The target is ribosomal RNA small subunit methyltransferase G from Actinomycetota, possibly a single domain of it, and the binder is a nanobody of 126 residues.

Target sequence: MDGDRPRTLLDGSIAALSALLRELFLPPNLLSMLLAHAAAVAIDADRLGLVSERTIDAVVSRHTADSLLFALVKRPLPEDAWVDVGSGAGFPGLVLACCFPDARFTLVEPQKRRAGFLELQLHQLGLKNTEVLAARAVELEPVFDVATARALAEPLLALEALKSLVKPEGSVLLAVGDRAIAPPDATDLDVARAGVDSPGRIFMIAEARGGA

Starting nanobody: EVQLQASGGGLVQAGGSLRLSCAASGRTFSRRAMAWFRQAPGKEREFVTAINGKGGSTSYTDSVKGRFTISRDNAKNTVYLEMNSLKPEDTAVYYCATIEFGSGFGSDENGAYFYWGQGTQVTVSS

Predicted structure:
């Protein structure tokens, strides 16, 4: 294969990712950063236990595109302080940090080897707006404007836990599975898939609201 | 790691009241969201209620709103569930729980996981 001709599956994933970037009014040149991160994840997935996907196209369709859906639900604003808990291989937090350089991102990953992978990615991608903490979420002070996580079960407990990380007027943003039911007190959004292989997502957003 | 122990269960008649307690270990209790779950015989464990670390925000499943109240005493590392107007359908083993984020081992399930306490039986007779 010529060095400039990606594989057919990768072409579909690139097209889906490009469509998401356009929908978000983001520069198309971000594509190379996002693909570089996805490639690093695919290469190190087995060695570090990052994700189950082993190819760039699979990482893009299952994780990179899914991460951009967070910005459709709540767009990072300049000078926002976002925290991504359980960031793992950098989903969604590192993807958002690439796309929104005027916001600040803290990626929280308690396993030191995974935190080390994230720090290497910050260096290799030249990110200046991001830090990695090898810490548990409960060790953090409530100084953030927005907290993000992915939770596969019991979103109400996850939302209450995330509220402990944000300022009194801060927001929590949680991606749940396709079958999740939104809690009555939270705003949920049914964000349509923008990519070929990106599954439909239900998001829950709530404000922390300090007690009175 | 956190350890949780639920207690205070028992047998009550329908319409009665019961108060459950959950003792927790750990220096970070006041930052931890806490929840109650229940599991009736032959059913999956289901969410009942949650409270944030500060105690100012609570969530309830619809079937218990207005009847159950979650609260916490951070000085005693304890979470409470006050259950009023009990119904036979509230019969279950009740568990307290908390959640952790991160430290996953490579899969979509690694974003969050639960620590569970030992449960306490609540039985509501008709």
């Amino acid at each position: 294969m010529d060095g400039d001709r990606p594989r057919t599956l990768l072409d579909g994933s690139i097209a889906a990712l490009s469509a998401l970037l356009r929908e978000l009014f983001l520069p198309p040149n971000l594509l190379s950063m996002l693909l570089a991160h996805a490639a690093a994840v695919a290469i190190d997935a087995d060695r570090l236990g990052l994700v189950s996907e082993r190819t760039i196209d699979a990482v893009v369709s299952r994780h990179t595109a899914d991460s951009l859906l967070f910005a459709l639900v709540k767009r990072p604003l300049p000078e926002d302080a976002w925290v991504d808990v359980g960031s793992g291989a950098g989903f969604p937090g590192l993807v958002l940090a690439c796309c929104f350089p005027d916001a600040r991102f803290t990626l929280v990953e308690p396993q030191k080897r995974r935190a080390g992978f994230l720090e290497l990615q910050l260096h290799q991608l030249g990110l200046k707006n991001t830090e990695v903490l090898a810490a548990r979420a409960v060790e953090l002070e409530p100084v953030f404007d927005v907290a993000t996580a992915r939770a596969l079960a019991e979103p109400l407990l996850a939302l209450e836990a995330l509220k402990s990380l944000v300022k009194p007027e801060g927001s929590v943003l949680l991606a749940v599975g396709d079958r999740a039911i939104a809690p009555p007190d939270a705003t949920d959004l049914d964000v349509a898939r923008a990519g070929v292989d990106s599954p439909g997502r239900i998001f829950m957003i709530a404000e922390a609201r300090g007690g009175a | 790691e956190v350890q949780l122990q639920a207690s205070g269960g028992g047998l009550v008649q329908a319409g009665g009241s019961l108060r459950l307690s959950c003792a927790a270990s750990g220096r970070t209790f006041s930052r931890r969201a806490m929840a109650w779950f229940r599991q009736a015989p032959g059913k999956e464990r289901e969410f009942v209620t949650a409270i944030n670390g500060k105690g100012g925000s609570t969530s309830y499943t619809d079937s218990v709103k207005g009847r159950f109240t979650i609260s916490r005493d951070n000085a005693k590392n304890t979470v409470y569930l006050e259950m009023n107007s009990l119904k036979p359908e509230d019969t279950a083993v009740y568990y307290c729980a908390t959640i952790e984020f991160g430290s996953g081992f490579g899969s979509d399930e690694n974003g969050a996981y639960f620590y569970w306490g030992q449960g306490t039986q609540v039985t509501v007779s008709s």

The site centres on the target's helical stretch from L156 to S164, together with V138, R136 and nearby loops. Numbering runs sequentially along each chain and follows no antibody scheme. All structures and binding effects here are model predictions, and experiments might show otherwise. Each candidate makes replacements in the reference, the best nanobody so far.

## Candidate 1

Q: Is this binder improved by G to D at position 102 and G to L at position 106?

A: It appears not; predicted binding worsens greatly. In CDR3, G102 skims target G86, E109 and P110, while G106 forms a backbone hydrogen bond with target G49. The candidate cannot be placed reliably. Either glycine may allow a close approach that a side chain prevents.

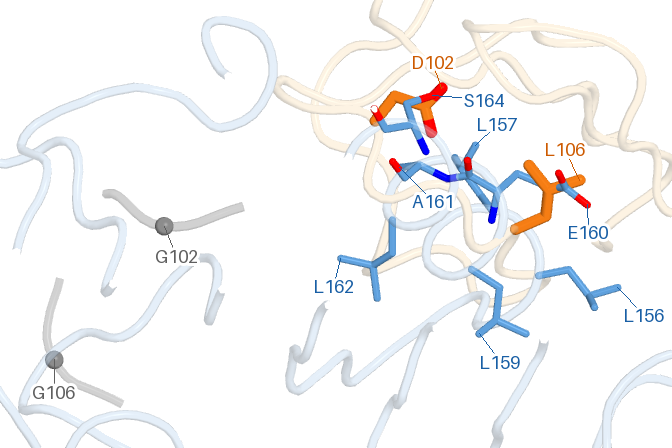
G to D at 102 and G to L at 106, overlaid on the earlier pose near target L157, E160 and A161, with old side chains gray, new ones orange and target residues blue. Throughout, dashed lines are the polar contacts of just the one model drawn; a bond that most other predictions lack is treated as absent in the text.

## Candidate 2

Q: After N to Y at position 52 and G to D at position 104, how well is this binder predicted to bind?

A: Probably far less well than before. N52 in CDR2 rests against target E160, and the backbone of G104 hydrogen-bonds to target R114. No dependable complex emerges. Tyrosine may be too bulky, or aspartate may restrict CDR3.

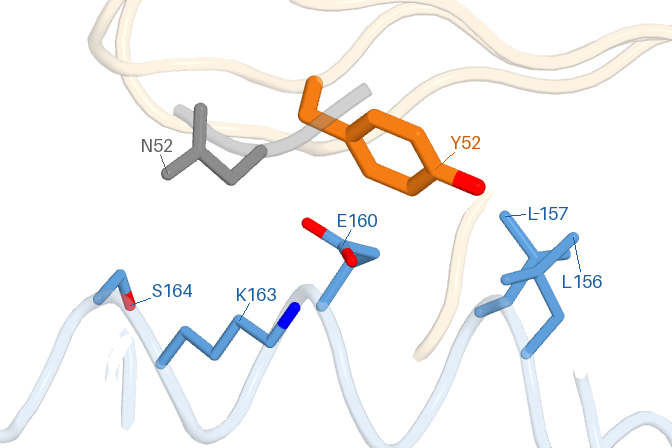
N to Y at 52, with target E160, K163 and S164.

## Candidate 3

Q: Assuming a candidate with S to V at position 57 and Y to W at position 115 were built, would it be expected to beat the reference at binding?

A: Probably not; it would fall short, and its placement is uncertain. S57 hydrogen-bonds to target E160 and K163, which valine's side chain cannot do. That is a plausible cost, though Y115, which grazes target R136, changes too.

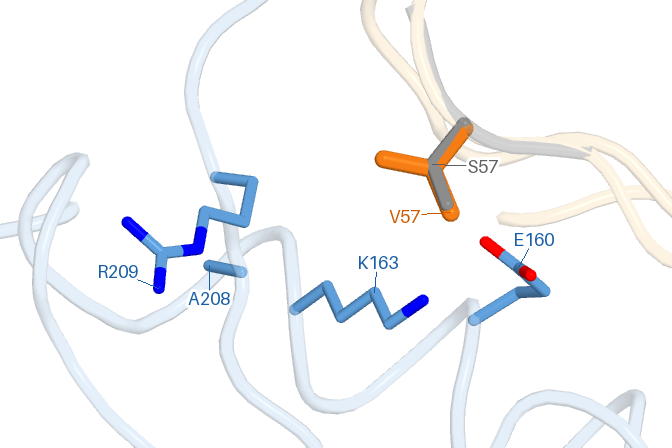
S to V at 57, overlaid on the earlier pose beside target E160 and K163.

## Candidate 4

Q: Is this binder improved by T to R at position 98?

A: It appears not; predicted binding is far worse. T98, at the base of CDR3, only brushes target L157, yet arginine leaves no trustworthy arrangement. So faint a contact explains little; the long, charged side chain may disturb the loop's footing.

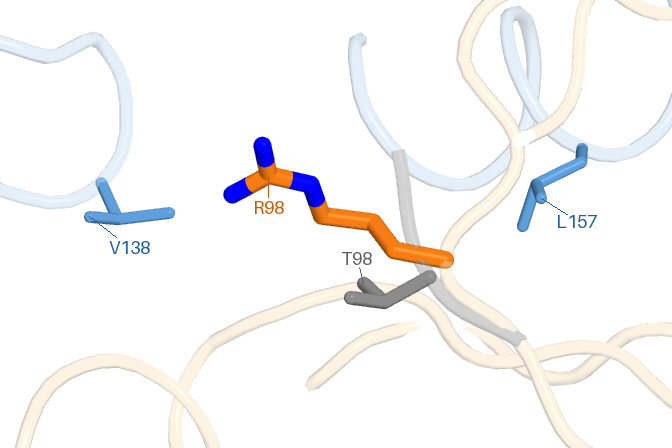
T to R at 98, overlaid on the earlier pose with target V138 and L157.

## Candidate 5

Q: After S to D at position 103 and S to G at position 107, how well is this binder expected to bind?

A: Probably much less well, with no clear binding geometry. S103 lies lightly against target E109, P110 and R114, and S107 against target L50 and V51. Aspartate might be repelled by the target's E109, or glycine might loosen CDR3.

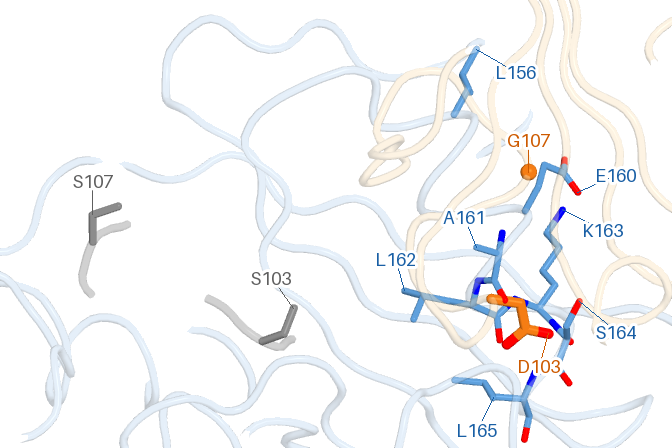
S to D at 103 and S to G at 107, overlaid on the earlier pose with target E160, A161 and S164.

## Candidate 6

Q: Assuming Y to W at position 113 and F to K at position 114 were built in, would the candidate be predicted to bind better than the reference?

A: Probably not; it would fall far short, and it docks unreliably. Y113 has no lasting target contact, but F114 covers target A153, E154 and L157. Trading that ring for a charge on a largely nonpolar patch is the likelier problem, although it is not tested alone.

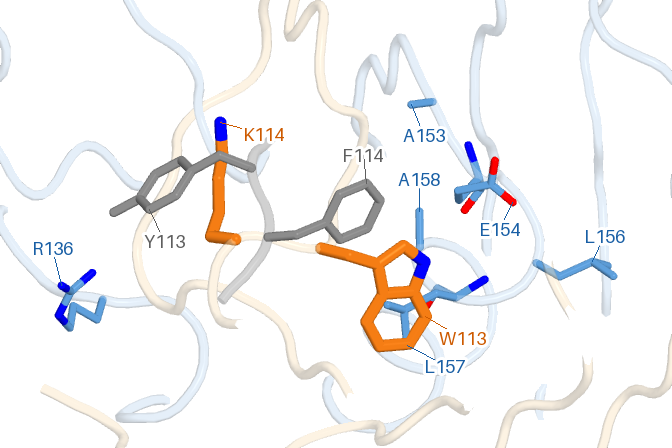
Y to W at 113 and F to K at 114, overlaid on the earlier pose with target A153, E154 and L157.

## Candidate 7

Q: Is this binder improved by G to R at position 55?

A: It appears so, by a large predicted margin. G55 in CDR2 makes no persistent contact, whereas arginine reaches the backbone of target K163 and V166. Carbonyl oxygens exposed at a helix end suit its hydrogen-bond donors, which probably explains the gain.

The nanobody also repositions. Its N52 gains hydrogen bonds to target S164 and the E160 backbone, and its F37 meets target L157. Binder A50 leaves L157, and S57 loses its bond to target K163. This candidate becomes the reference.

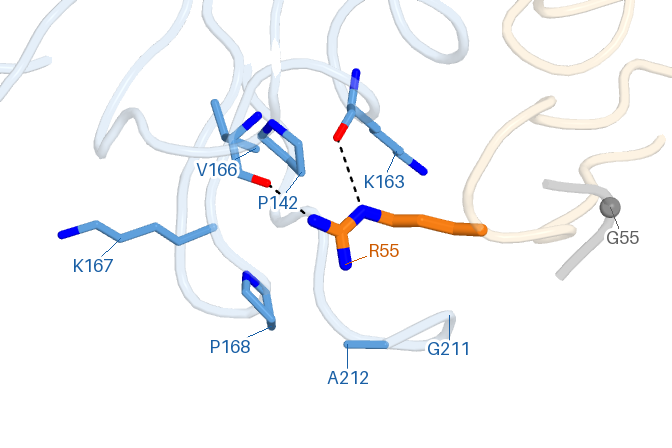
G to R at 55, with the old binder overlaid on the new pose near target K163, V166 and P168.

## Candidate 8

Q: After N to G at position 52 and K to Q at position 54, how well is this binder predicted to bind?

A: Probably better than before. G52 gives up asparagine's hydrogen bonds to target E160 and S164. Q54 loses lysine's bond to the backbone of target L140, but keeps touching S164 and adds target P142. The backbone of binder G53 now bonds to S164, and R55 settles against target P168, though a few contacts elsewhere lapse.

A closer-seated CDR2 may outweigh the lost bonds, but neither replacement can be credited alone. Both join the reference.

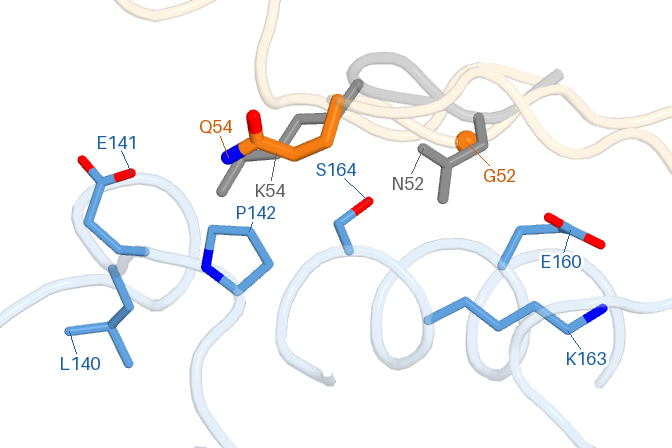
N to G at 52 and K to Q at 54, with target L140, P142, E160 and S164.

## Candidate 9

Q: Assuming a candidate with T to H at position 58 and E to D at position 109 were built, would it be expected to outbind the reference?

A: Probably not; its predicted binding is weaker. Either residue at position 58 just grazes target E160. The binder's E109 forms a salt bridge with target R62, while D109 only brushes target L50 and R150. Aspartate keeps the charge but seems to lack the reach; whether that causes the decline is unresolved.

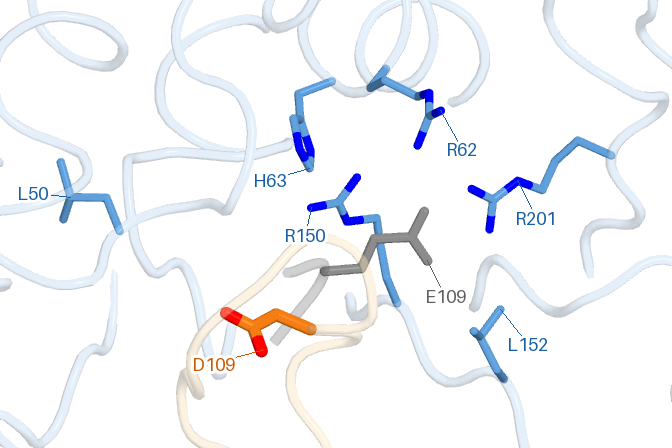
E to D at 109, with target L50, R62 and R150.

## Candidate 10

Q: Is this binder improved by F to G at position 105?

A: It appears not; predicted binding hardly changes. F105 has no stable target contact in the reference, and glycine merely skims target R114. The salt bridge from binder E109 to target R62 also disappears, suggesting that neither ring nor bridge is essential. The reference keeps F105.

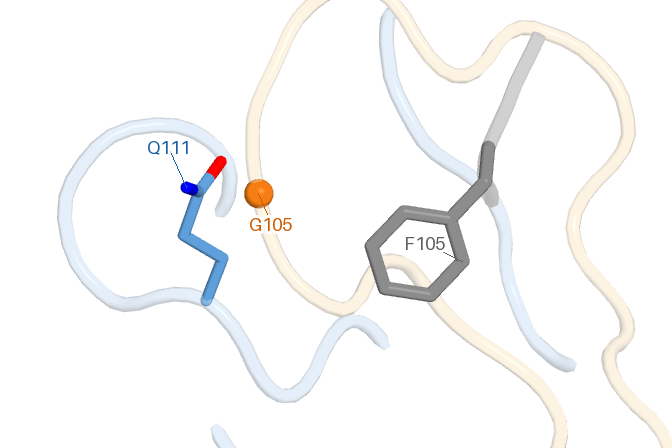
F to G at 105, with the old binder overlaid on the new pose near target Q111.

## Candidate 11

Q: After R to Q at position 32 and A to V at position 33, how well is this binder expected to bind?

A: Probably far less well. In CDR1, Q32 retains contact with target V138 and removes a positive charge close to target R136. V33 adds target L157 to alanine's partners, E160 and A161. Binder F37 and S103 gain contacts too, but G53 loses its bond to target S164.

Valine may wedge the nanobody off the helix, though these mostly attractive changes leave so large a drop unexplained.

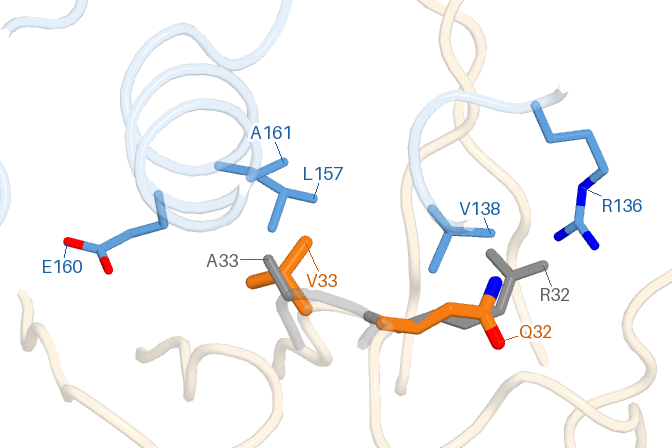
R to Q at 32 and A to V at 33, with target R136, V138, L157, E160 and A161.

## Candidate 12

Q: Assuming T to R at position 98 were built into the present reference, would it be predicted to bind better?

A: Probably not; it would again fall far short. Threonine still only grazes target L157, and arginine again yields no credible complex. The repeat suggests a local misfit that the remodelled CDR2 cannot offset.

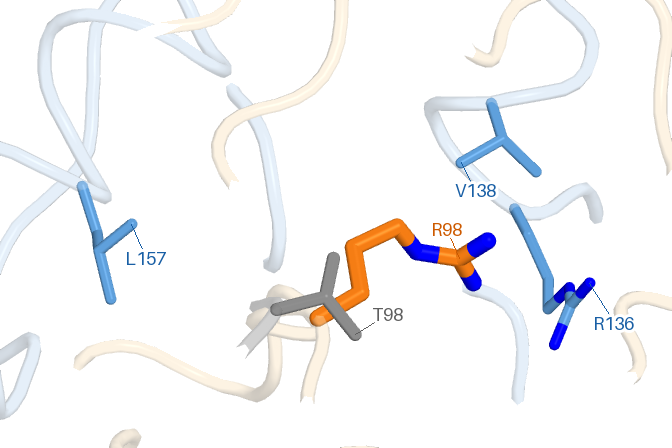
T to R at 98, with target R136, V138 and L157.

## Candidate 13

Q: Is this binder improved by E to L at position 100?

A: It appears not; predicted binding drops sharply, and the placement becomes doubtful. E100 in CDR3 forms a salt bridge with target R136, which leucine cannot replace. With only one replacement involved, this is good reason to think the charge pair matters.

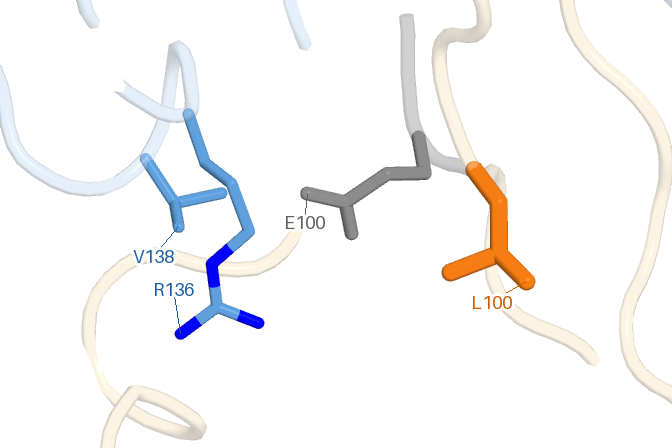
E to L at 100, with target R136 and V138.

## Candidate 14

Q: After G to A at position 53 and E to S at position 109, how well is this binder predicted to bind?

A: Probably less well than before. A53 loses glycine's backbone bond to target S164, and S109 loses the bridge to target R62. Binder R31 and A50 regain contacts with target V138 and L157, apparently without compensating. Since candidate 10 loses the same bridge harmlessly, the added methyl at position 53 is the stronger suspect.

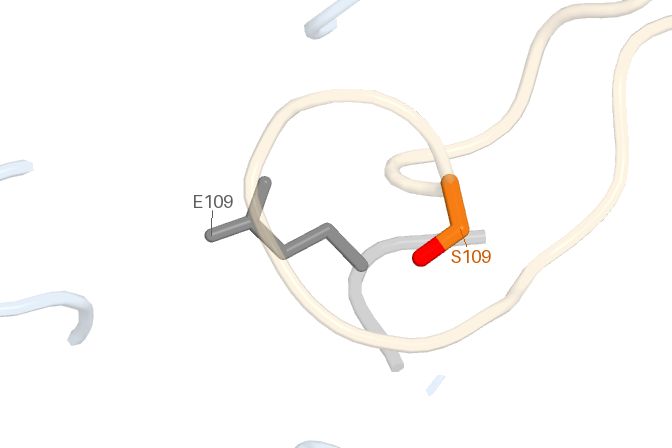
E to S at 109, with the old binder overlaid on the new pose and no target residue near enough to draw.

## Candidate 15

Q: Assuming a candidate with A to L at position 97 and G to S at position 111 were built, would it be expected to beat the reference at binding?

A: Probably not; they would be about even. L97 turns a glancing contact with target L157 into a firm one, while S111, like glycine, only brushes target R150. The backbone of binder G104 bonds to target R114. These additions bring no evident benefit, and the reference stands.

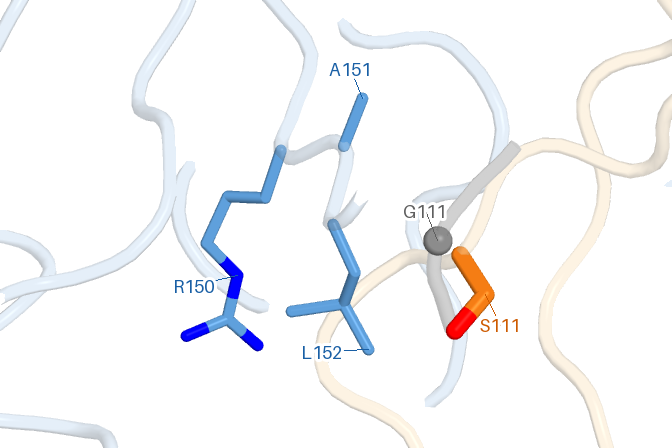
G to S at 111, with target R150, A151 and L152.

## Candidate 16

Q: Is this binder improved by Q to F at position 54 and S to R at position 59?

A: It appears not; predicted binding is much worse, with no settled pose. Q54 nestles against target P142 and S164, and S59 hydrogen-bonds to target E160. Although arginine could in principle pair with E160, either larger side chain may crowd CDR2.

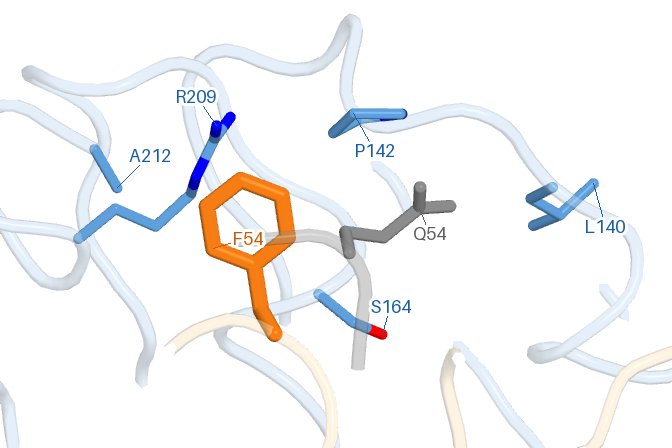
Q to F at 54, with target L140, P142 and S164.

## Candidate 17

Q: After R to Y at position 55 and N to W at position 110, how well is this binder expected to bind?

A: Probably far less well, and its position is unreliable. R55 bonds to the backbone of target K163 and V166 and leans on P168, a role tyrosine is poorly shaped for. N110 only skims target R150, but tryptophan's bulk there could contribute.

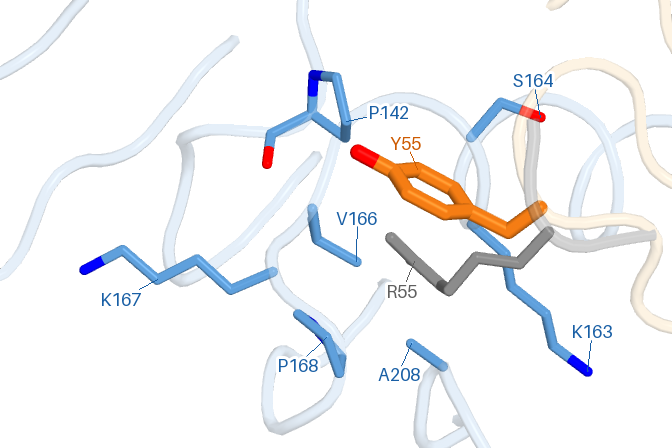
R to Y at 55, overlaid on the earlier pose with target K163, V166 and P168.

## Candidate 18

Q: Assuming a candidate with F to L at position 101 and F to Y at position 114 were built, would it be predicted to outbind the reference?

A: Most likely, yes. L101 keeps the nonpolar contacts with target A158, A161 and L162 while giving up V85 and A149. Y114 still covers target A153 and L157 and adds a hydrogen bond to the E154 backbone. Binder R31 gains bonds to target V138 and S164, and F37 meets L157, while A50 and I99 each lose some contact.

Leucine may fit more easily, and tyrosine's hydroxyl may secure the patch's edge, but their shares cannot be separated. Both are kept.

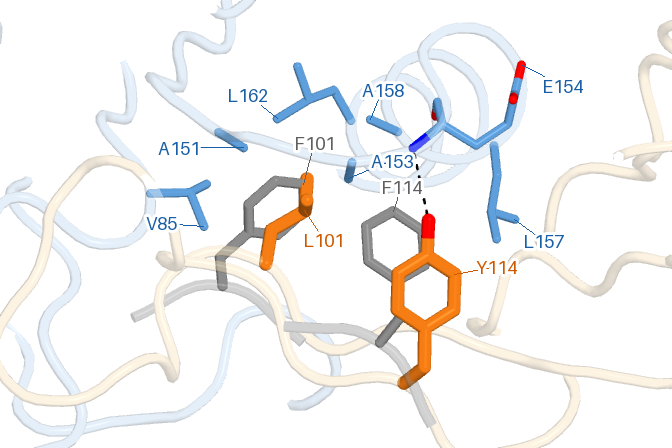
F to L at 101 and F to Y at 114, with target E154, L157, A158 and L162.

## The resulting design

Candidate 18 is the best overall, carrying G52, Q54, R55, L101 and Y114. It is predicted to bind far better than the starting nanobody, with a confidently modelled interface.

Final sequence: EVQLQASGGGLVQAGGSLRLSCAASGRTFSRRAMAWFRQAPGKEREFVTAIGGQRGSTSYTDSVKGRFTISRDNAKNTVYLEMNSLKPEDTAVYYCATIELGSGFGSDENGAYYYWGQGTQVTVSS

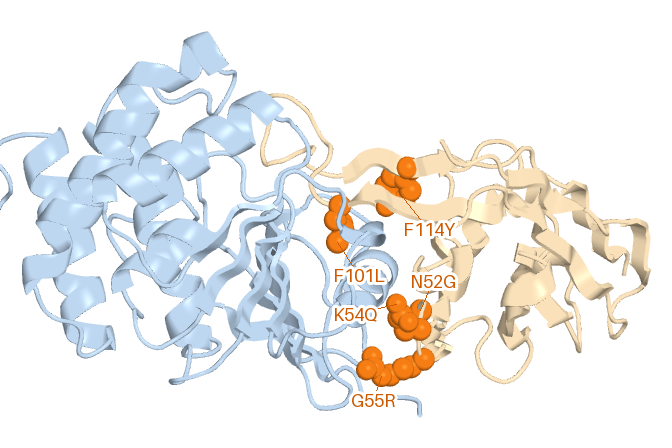
The whole final complex, with the target pale blue, the binder pale orange and side chains that differ from the start as orange spheres.

## What this target wants

The predictions favor nonpolar cover for the target's L156, L157, A158, A161 and L162. The binder supplies it through A33, A35, F37, F47, I99, leucine at position 101 and an aromatic ring at position 114, with tyrosine in the best design.

Around that core, they favor well-placed polar groups. The clearest cases are binder R55, reaching the backbone near target V166, and binder E100, pairing with target R136. The binder's S57 and S59 bond to target E160, its R31 pairs with target E141, and compact G52 and G53, followed by Q54, sit beside target S164.

The predictions argue against arginine at binder position 98 and leucine at position 100. More tentatively, since these replacements come in pairs, they discourage bulk at positions 33, 52, 53 and 59, lysine at position 114, and replacing the CDR3 glycines at positions 102, 104 and 106.